# Reading the interface between a nanobody and a bacterial thioesterase domain

The target is a bacterial thioesterase domain-containing protein. Its site combines an N-terminal helix, a second helix, and a loop leading into a threonine-rich strand. The binder is a nanobody, numbered sequentially rather than by an antibody scheme.

Target sequence: MTIDPKDIDAHHRGTLTELLGVRFVEASRERVVAEVDIRDQLRTVGGPLHGGTLMALADIVGATATFLNLPPGTTTTTVESKTNFFEAGRDGVVRAESTPLHRGRRTMVWQTRVTDASGRLLAMTVQTQMVLEA

Starting nanobody: QVQLQESGGGLVQAGGSLRLSCAASGSDVSRYEMGWYRQAPGKQRELVAVIFGTYIEYADSVKGRFTISRDNAKNTVYLQMDSLRPEDTAVYYCNARSFGDGGRVYWGQGTQVTVSS

Folding the sequences together gives this model.
């Protein structure tokens, strides 16, 4: 199953995802990819992309991946998200890619790698999502 | 808050057709994953069809016979059911599911479909 990324973008209209300027590139049960252009409003005082921006991007992409894997009639909530920051993001496009580490009946765990345009790893997030019966 | 009201159920002979409607209020159907589920006596509720943006998925048991569609102007989702069989007898429920962390799931009251031999 593969979802048109524009349908995912449209679903996020009016939310933090749109505010950050996140655009989806790929959306499937196995892999979700999104991008954001670095701009001044996303930076920290010292100039690099804000660590909170990287955390938010990773969270958005991992939660989207979870939703595409939810059993019918269920919903999700985030239990834990941890980001390690490796390198500063300075200019250009930042890309986040979520892939599954675990897809259980009650929980899902996602690894999200955040890279710059050259493919340099800026950050990595591991995120645990609970599957909730509705 | 979304409210969902199903209609169009009834009694039909095997081989016949019905069209179910799910009228929504309180929010636009285009912003949700919309679905049809059914529950036969003594069985668990099962997915029939789902629509999200341009994505559509059917249960294997109804593929080729049922069609889900959406009319955004009428804020309504439809299930066209053709070539009906007695095993399609169930209460049919409309469902709306919002994306994201802490998203809500909304259900309609259901409409009975009975398919006789």
């Amino acid at each position: 199953m593969t979802i048109d990324p524009k349908d995912i973008d449209a679903h996020h209209r009016g939310t933090l995802t749109e505010l950050l300027g996140v655009r989806f590139v790929e959306a499937s049960r196995e892999r979700v990819v999104a991008e954001v252009d670095i701009r001044d409003q996303l930076r920290t005082v010292g100039g690099p992309l804000h660590g909170g921006t990287l955390m938010a991007l990773a969270d958005i992409v991992g939660a989207t991946a979870t939703f595409l894997n939810l059993p019918p009639g269920t919903t999700t909530t985030t239990v834990e998200s941890k980001t390690n920051f490796f390198e500063a993001g300075r200019d250009g496009v930042v890309r986040a890619e979520s892939t599954p580490l675990h897809r259980g009946r009650r929980t899902m765990v996602w690894q999200t790698r955040v890279t710059d345009a050259s493919g340099r790893l800026l950050a990595m997030t591991v995120q645990t999502q609970m599957v909730l019966e509705a | 808050q979304v409210q969902l009201q199903e209609s169009g159920g009834g009694l039909v002979q095997a081989g016949g057709s019905l069209r179910l409607s799910c009228a929504a209020s309180g929010s636009d159907v285009s912003r949700y994953e919309m679905g049809w589920y059914r529950q036969a006596p003594g069985k668990q509720r099962e997915l029939v069809a789902v629509i999200f943006g341009t994505y559509i998925e059917y249960a294997d048991s109804v593929k080729g016979r049922f069609t889900i569609s959406r009319d955004n102007a009428k804020n309504t989702v439809y299930l066209q059911m053709d070539s009906l069989r007695p095993e399609d007898t169930a209460v049919y429920y409309c469902n709306a599911r919002s994306f994201g962390d802490g998203g809500r799931v909304y259900w309609g009251q259901g409409t009975q479909v009975t398919v006789s031999s």

All structures and binding effects here are computed, not measured. Each trial makes replacements in the nanobody and is compared with the incumbent, the best design so far.

## Trial 1: Tyr55Val, Arg97Phe, Asp101His

Problem: Do these replacements reduce predicted binding?

Solution: Yes, sharply, and no reliable pose emerges. In the incumbent, CDR2's Tyr55 rests on target Met1 and Ile3. In CDR3, Arg97 lies against target Phe67 and hydrogen-bonds to the backbone of Pro71 and Thr74, while Asp101 bonds to target Thr78. With all three changed, none can be singled out. The starting design stays.

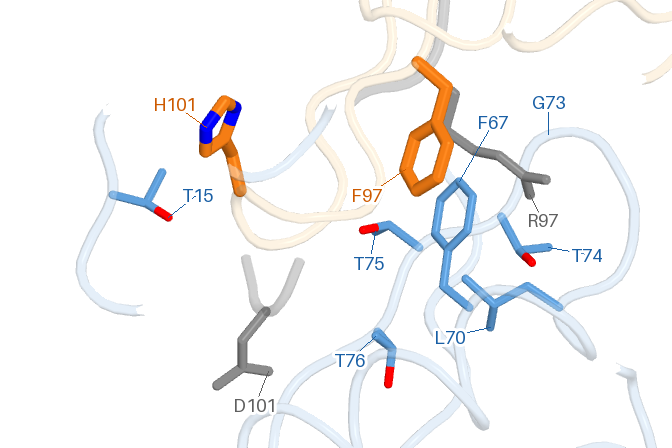
Arg97Phe and Asp101His, laid onto the earlier pose near target Phe67, Thr74 and Thr76, with old side chains gray, new ones orange and target residues blue. Only one of the repeated predictions is pictured each time, with dashes for its possible hydrogen bonds; some don't hold up in repeat predictions, and the text doesn't count them.

## Trial 2: Arg97Trp

Problem: Is Arg97Trp likely to make the binder stickier?

Solution: No, likely far less sticky, and the model cannot place it with confidence. Tryptophan could in principle cover target Phe67, but its rigid ring probably cannot reproduce arginine's reach to two backbone carbonyls. Arg97 stays.

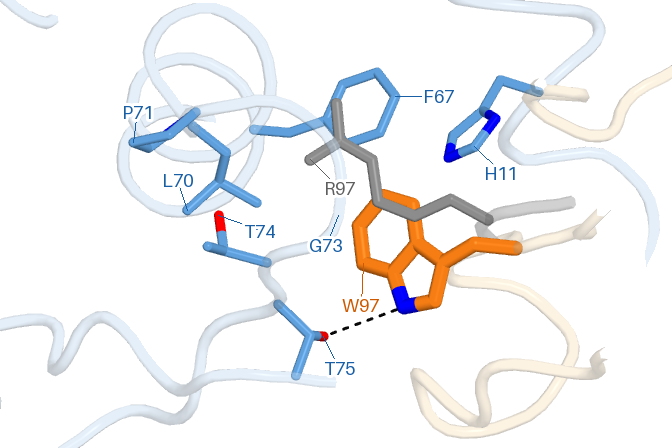
Arg97Trp beside target Phe67, Pro71 and Thr74.

## Trial 3: Thr54Tyr

Problem: Can Thr54Tyr be regarded as beneficial for engaging the target?

Solution: No, it is predicted to be detrimental. CDR2's Thr54 hydrogen-bonds to target Asp7 through both backbone and side chain. Tyrosine keeps only the backbone bond, presumably because its hydroxyl sits too far out. Thr54 is retained.

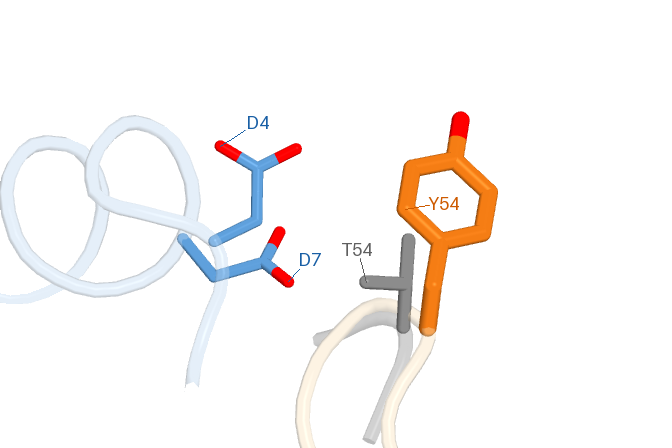
Thr54Tyr beside target Asp4 and Asp7.

## Trial 4: Arg97Ser, Gly103Asn

Problem: Does this pair reduce predicted binding?

Solution: Yes, it reduces it. Ser97 only grazes target Phe67 and lacks arginine's hydrogen bonds, and framework Tyr37 loses its bond to target Gly73. In CDR3, Asn103 adds packing on target Phe67 and bonds along Thr74 to Thr76. Those gains may not cover the loss of arginine, though the effects cannot be separated. Neither replacement is kept.

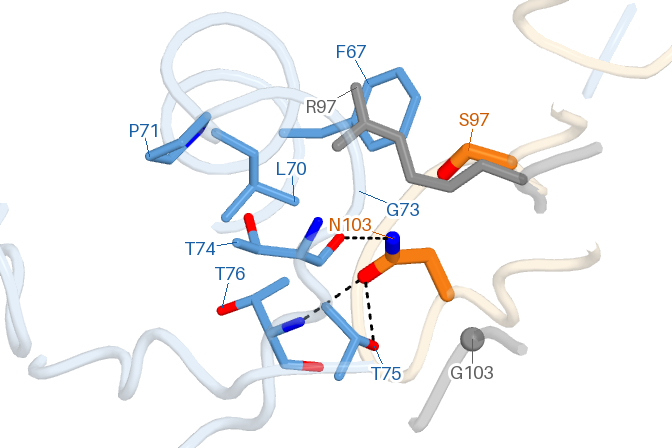
Arg97Ser and Gly103Asn near target Phe67 and Thr74 to Thr76.

## Trial 5: Phe52Trp, Val105Asn

Problem: Is this pair likely to make the binder stickier?

Solution: No, likely less sticky. CDR2's Phe52 nestles among target Ile3, Asp7, Ile8 and His11. Tryptophan trades Asp7 and His11 for Leu68, suggesting a poorer fit against the helix. In CDR3, Asn105 keeps valine's contact with target Ala134 and adds a bond to the Gly73 backbone. Either could be responsible, and both are dropped.

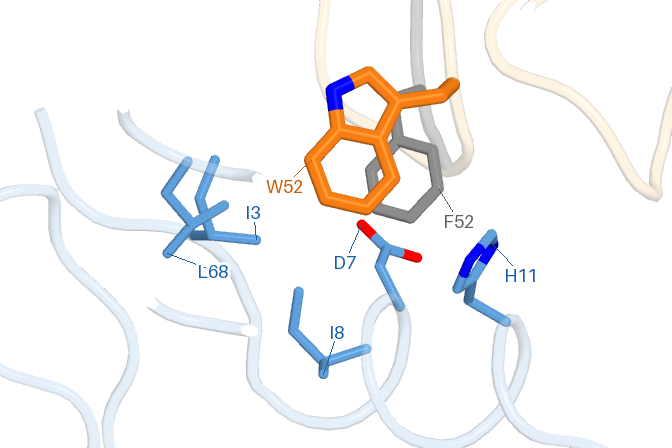
Phe52Trp among target Ile3, Ile8, His11 and Leu68.

## Trial 6: Thr54Ile

Problem: Can Thr54Ile be regarded as beneficial?

Solution: No, the model finds it detrimental. Isoleucine is branched like threonine and touches target Asp4, but has no hydroxyl to offer Asp7. Binder Phe52 also loses target Ile8. Both replacements at 54 give up the same side-chain hydrogen bond, which suggests that it matters. Thr54 stays.

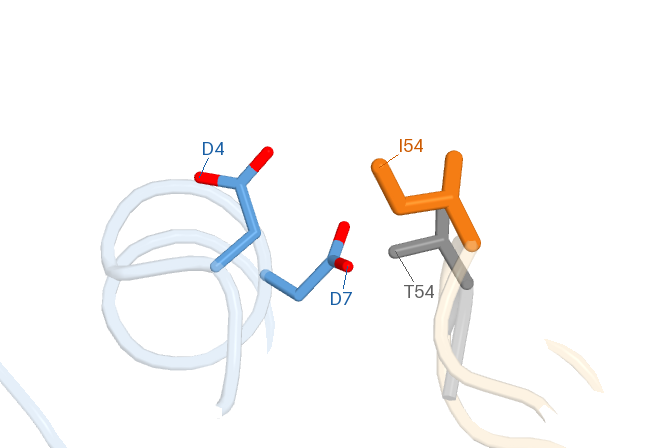
Thr54Ile beside target Asp4 and Asp7.

## Trial 7: Gly102Ser

Problem: Does Gly102Ser reduce predicted binding?

Solution: No, binding holds about level. This CDR3 position keeps its backbone pairing with target Thr76, and serine adds a bond to Thr77. Elsewhere, binder Val105 gains target Thr75 while Phe52 loses Ile8. An extra hydrogen bond need not pay, since polar groups must shed water to form it. The incumbent stands.

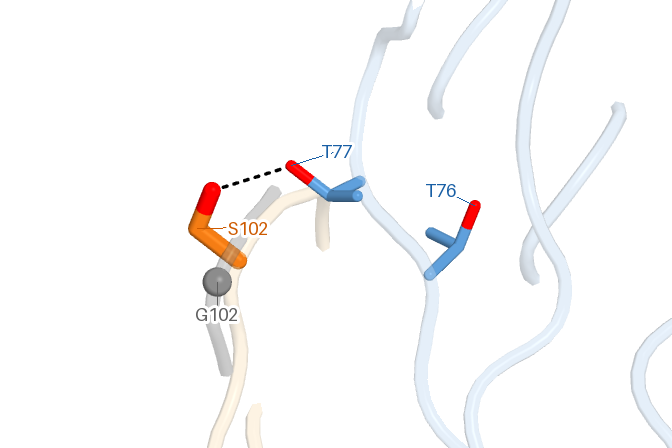
Gly102Ser beside target Thr76 and Thr77.

## Trial 8: Gly53His, Arg97Leu

Problem: Is this pair likely to make the binder stickier?

Solution: No, likely much less sticky, with no dependable pose. CDR2's Gly53 just brushes target Asp7, so histidine may be crowded there. Leucine cannot supply Arg97's hydrogen bonds to the target loop. Either could explain the result, and neither is kept.

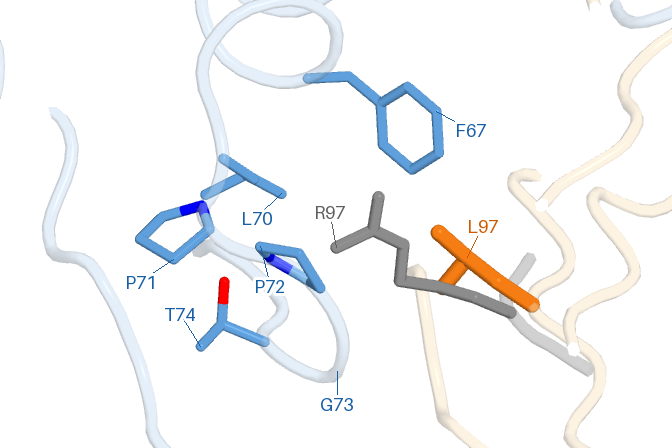
Arg97Leu, laid onto the earlier pose near target Phe67, Pro71 and Thr74.

## Trial 9: Phe99Ile, Gly102Asn

Problem: Can this pair be regarded as beneficial?

Solution: Yes, it is predicted to be beneficial. CDR3's Phe99 packs against target Ile8, His11 and Phe67. Isoleucine keeps these and also reaches His12 and Thr64, so its branched shape may fit better between the helices. Asn102 adds a bond to target Thr77, and binder Phe52 gains Phe67. Serine made a similar Thr77 bond without benefit, which hints at Ile99 but does not isolate it. Both replacements enter the incumbent.

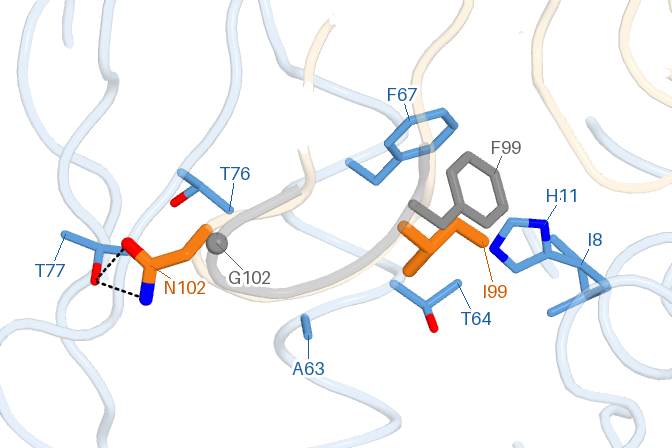
Phe99Ile and Gly102Asn near target His11, Thr64, Phe67 and Thr77.

## Trial 10: Phe52Leu, Arg97Tyr

Problem: Does this pair reduce predicted binding?

Solution: Yes, greatly, and the pose becomes uncertain. Leucine offers less surface than Phe52 to target Ile3, Ile8, His11 and Phe67. Tyrosine probably cannot match Arg97's bonds to the loop. The pattern at 97 recurs, although Leu52 may contribute. Both are discarded.

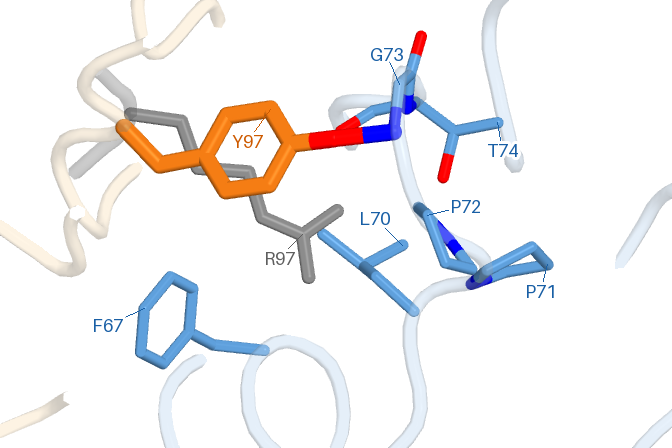
Arg97Tyr near target Phe67, Pro71 and Thr74.

## Trial 11: Ser98Tyr, Gly100Asp, Asp101Ser

Problem: Are these CDR3 replacements likely to make the binder stickier?

Solution: Yes, likely stickier. Asp101 uses its side chain to bond to target Thr78 and Gln129. Ser101 reaches both through its backbone, touches Ala63, and bonds to target Asp59, an acid that would tend to repel aspartate. Binder Ile99 also gains target Ala63. Positions 98 and 100 hardly touch the target before or after, so Ser101 is the plausible contributor, though it is not tested alone. All three are carried forward.

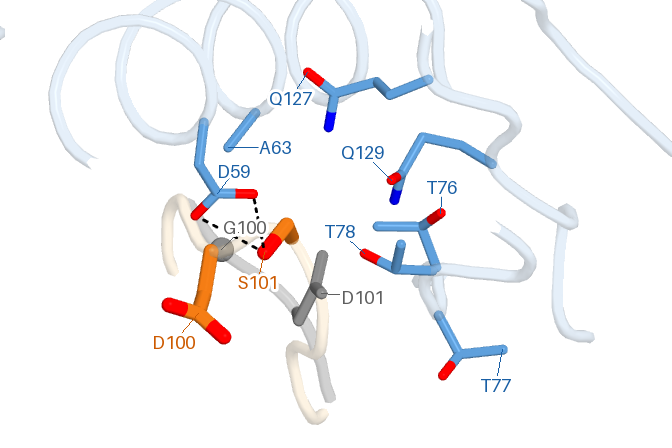
Asp101Ser and Gly100Asp near target Asp59, Ala63, Thr78 and Gln129.

## Trial 12: Tyr55Phe, Ser101Tyr, Val105Trp

Problem: Can these replacements be regarded as beneficial?

Solution: No, they are predicted to be strongly detrimental, and no trustworthy pose results. Phe55 removes a hydroxyl from the ring lying on target Met1 and Ile3. Tyr101 may overfill serine's place beside target Asp59, and Trp105 adds bulk where valine meets target Thr74, Thr75 and Ala134. The cause remains unresolved, and the incumbent stays.

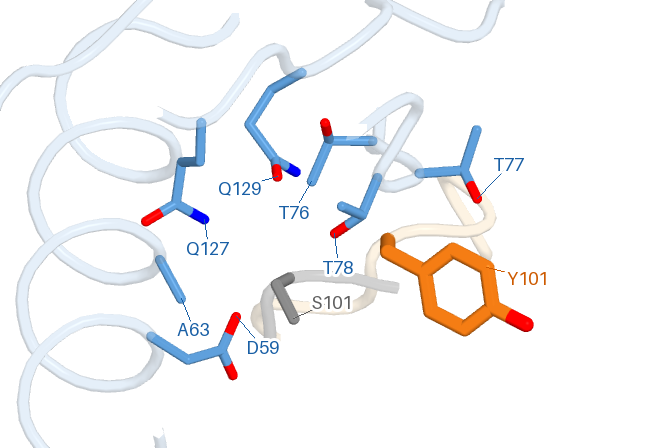
Ser101Tyr, laid onto the earlier pose near target Asp59, Thr78 and Gln129.

## Trial 13: Asp100Thr, Ser101Val

Problem: Does this pair reduce predicted binding?

Solution: Yes, by a wide margin. Position 100 remains peripheral. Val101 rests on target Thr76 and Thr77 but loses serine's bonds to Asp59, Thr78 and Gln129, while binder Ile99 loses target His12 and Ala63. A branched, nonpolar residue at 101 seems to unsettle the loop, although Thr100 may share the blame. Neither is kept.

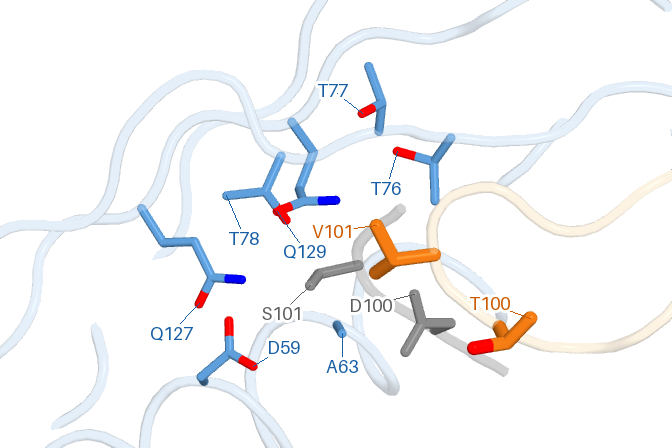
Ser101Val and Asp100Thr near target Asp59, Thr76, Thr77 and Thr78.

## Trial 14: Val105Glu

Problem: Is Val105Glu likely to make the binder stickier?

Solution: No, likely about unchanged. Glutamate keeps target Thr74 and exchanges Thr75 and Ala134 for Gly73, while binder Arg104 loses a backbone bond to Thr75. Tolerance of a charge suggests a partly exposed position. Val105 stays.

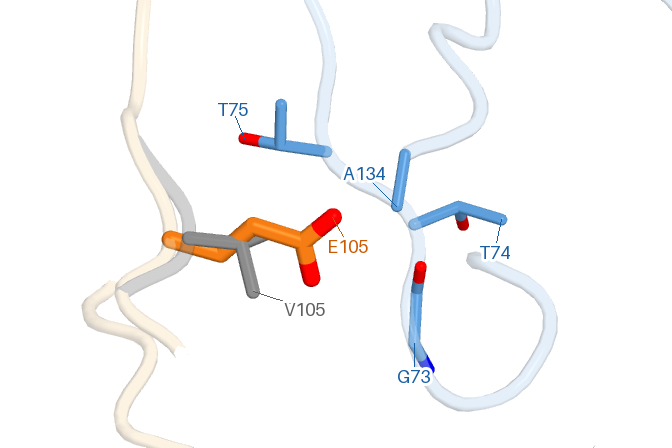
Val105Glu near target Gly73, Thr74, Thr75 and Ala134.

## Trial 15: Tyr98Phe, Gly103Tyr

Problem: Can this pair be regarded as beneficial?

Solution: No, the model finds it highly detrimental. Phe98 settles against target His11, and Tyr103 against Phe67, Leu70 and Thr76. However, position 103 loses its backbone pairing with target Thr76, and binder Ser101 loses its bond to Asp59. The large ring at 103 may push CDR3 off the strand, though Phe98 cannot be cleared. Both are dropped.

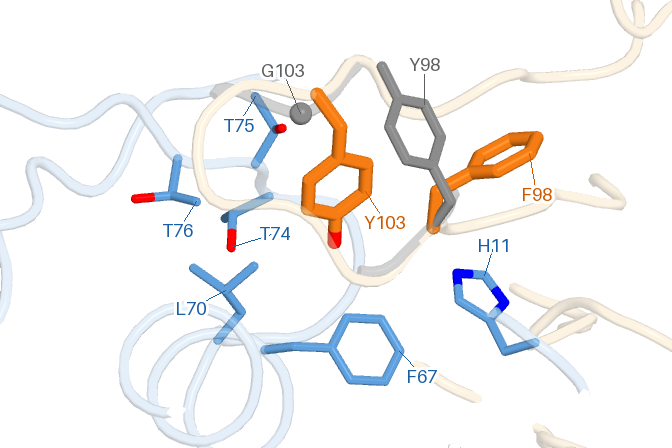
Gly103Tyr and Tyr98Phe near target His11, Phe67, Leu70 and Thr76.

## Trial 16: Gly53Arg

Problem: Does Gly53Arg reduce predicted binding?

Solution: Yes, severely, leaving no credible pose. Nearby target Asp7 might seem to invite a salt bridge. Yet arginine, like histidine earlier, may be too large here, or CDR2 may need glycine's backbone flexibility. Gly53 stays.

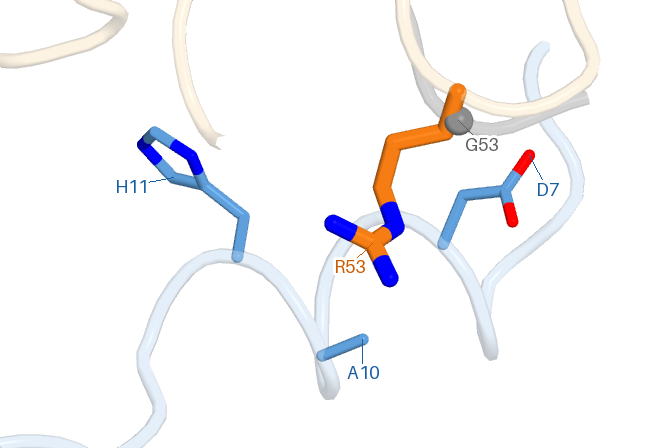
Gly53Arg near target Asp7, Ala10 and His11.

## Trial 17: Gly103Ala

Problem: Is Gly103Ala likely to make the binder stickier?

Solution: Yes, likely stickier. Alanine preserves glycine's backbone bonds to target Thr75 and Thr76. Binder Phe52 gains target Asp7 and Arg97 gains Gly73, while Arg104 loses its Thr75 bond and Val105 loses Thr74. These shifts do not clearly explain the gain. A methyl group may steady the loop without the crowding suspected for tyrosine. Ala103 joins the incumbent.

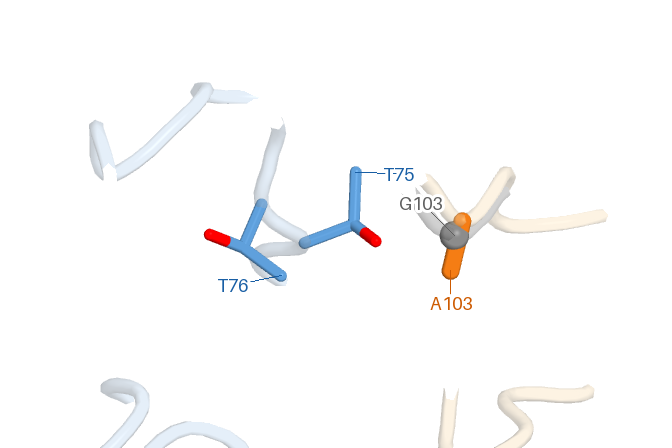
Gly103Ala beside target Thr75 and Thr76.

## The resulting design

The overall best carries Ser98Tyr, Phe99Ile, Gly100Asp, Asp101Ser, Gly102Asn and Gly103Ala, all in CDR3. It is predicted to bind far better than the start, with a confidently modelled interface.

Its sequence: QVQLQESGGGLVQAGGSLRLSCAASGSDVSRYEMGWYRQAPGKQRELVAVIFGTYIEYADSVKGRFTISRDNAKNTVYLQMDSLRPEDTAVYYCNARYIDSNARVYWGQGTQVTVSS

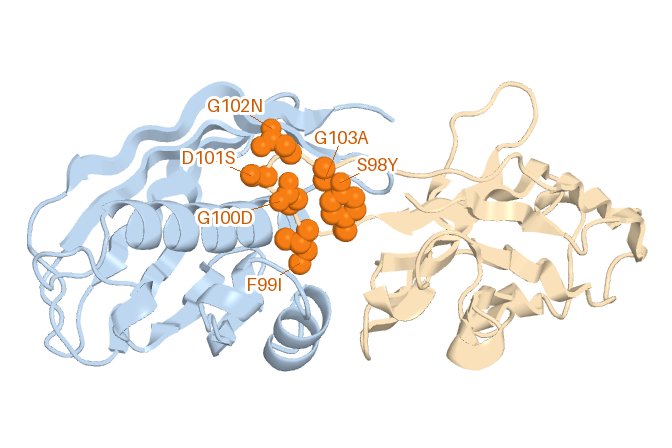
The whole complex, with the target pale blue, the binder pale orange and side chains that differ from the start as orange spheres.

## What this target wants

The predictions favor arginine at binder position 97, lying on target Phe67 and bonding to the loop backbone beside framework Tyr37. Against the N-terminal helix, they favor glycine at 53 and threonine at 54, its hydroxyl meeting target Asp7. Phe52 and Tyr55 provide aromatic packing, though their replacements are tested only in combination.

In CDR3, they favor a branched hydrophobe at 99 between the helices, a small hydroxyl-bearing residue at 101 facing target Asp59, and a polar residue at 102 along the strand, each supported only by combined replacements. Alanine at 103 helps on its own. Positions 98 and 100 make little contact, and 105 tolerates glutamate.

The predictions argue against replacing Arg97, losing the short hydroxyl-bearing side chain at 54, or adding bulk at 53, and more tentatively against large rings at 101 and 103. Extra packing does not appear to repay the loss of well-placed hydrogen bonds to this target.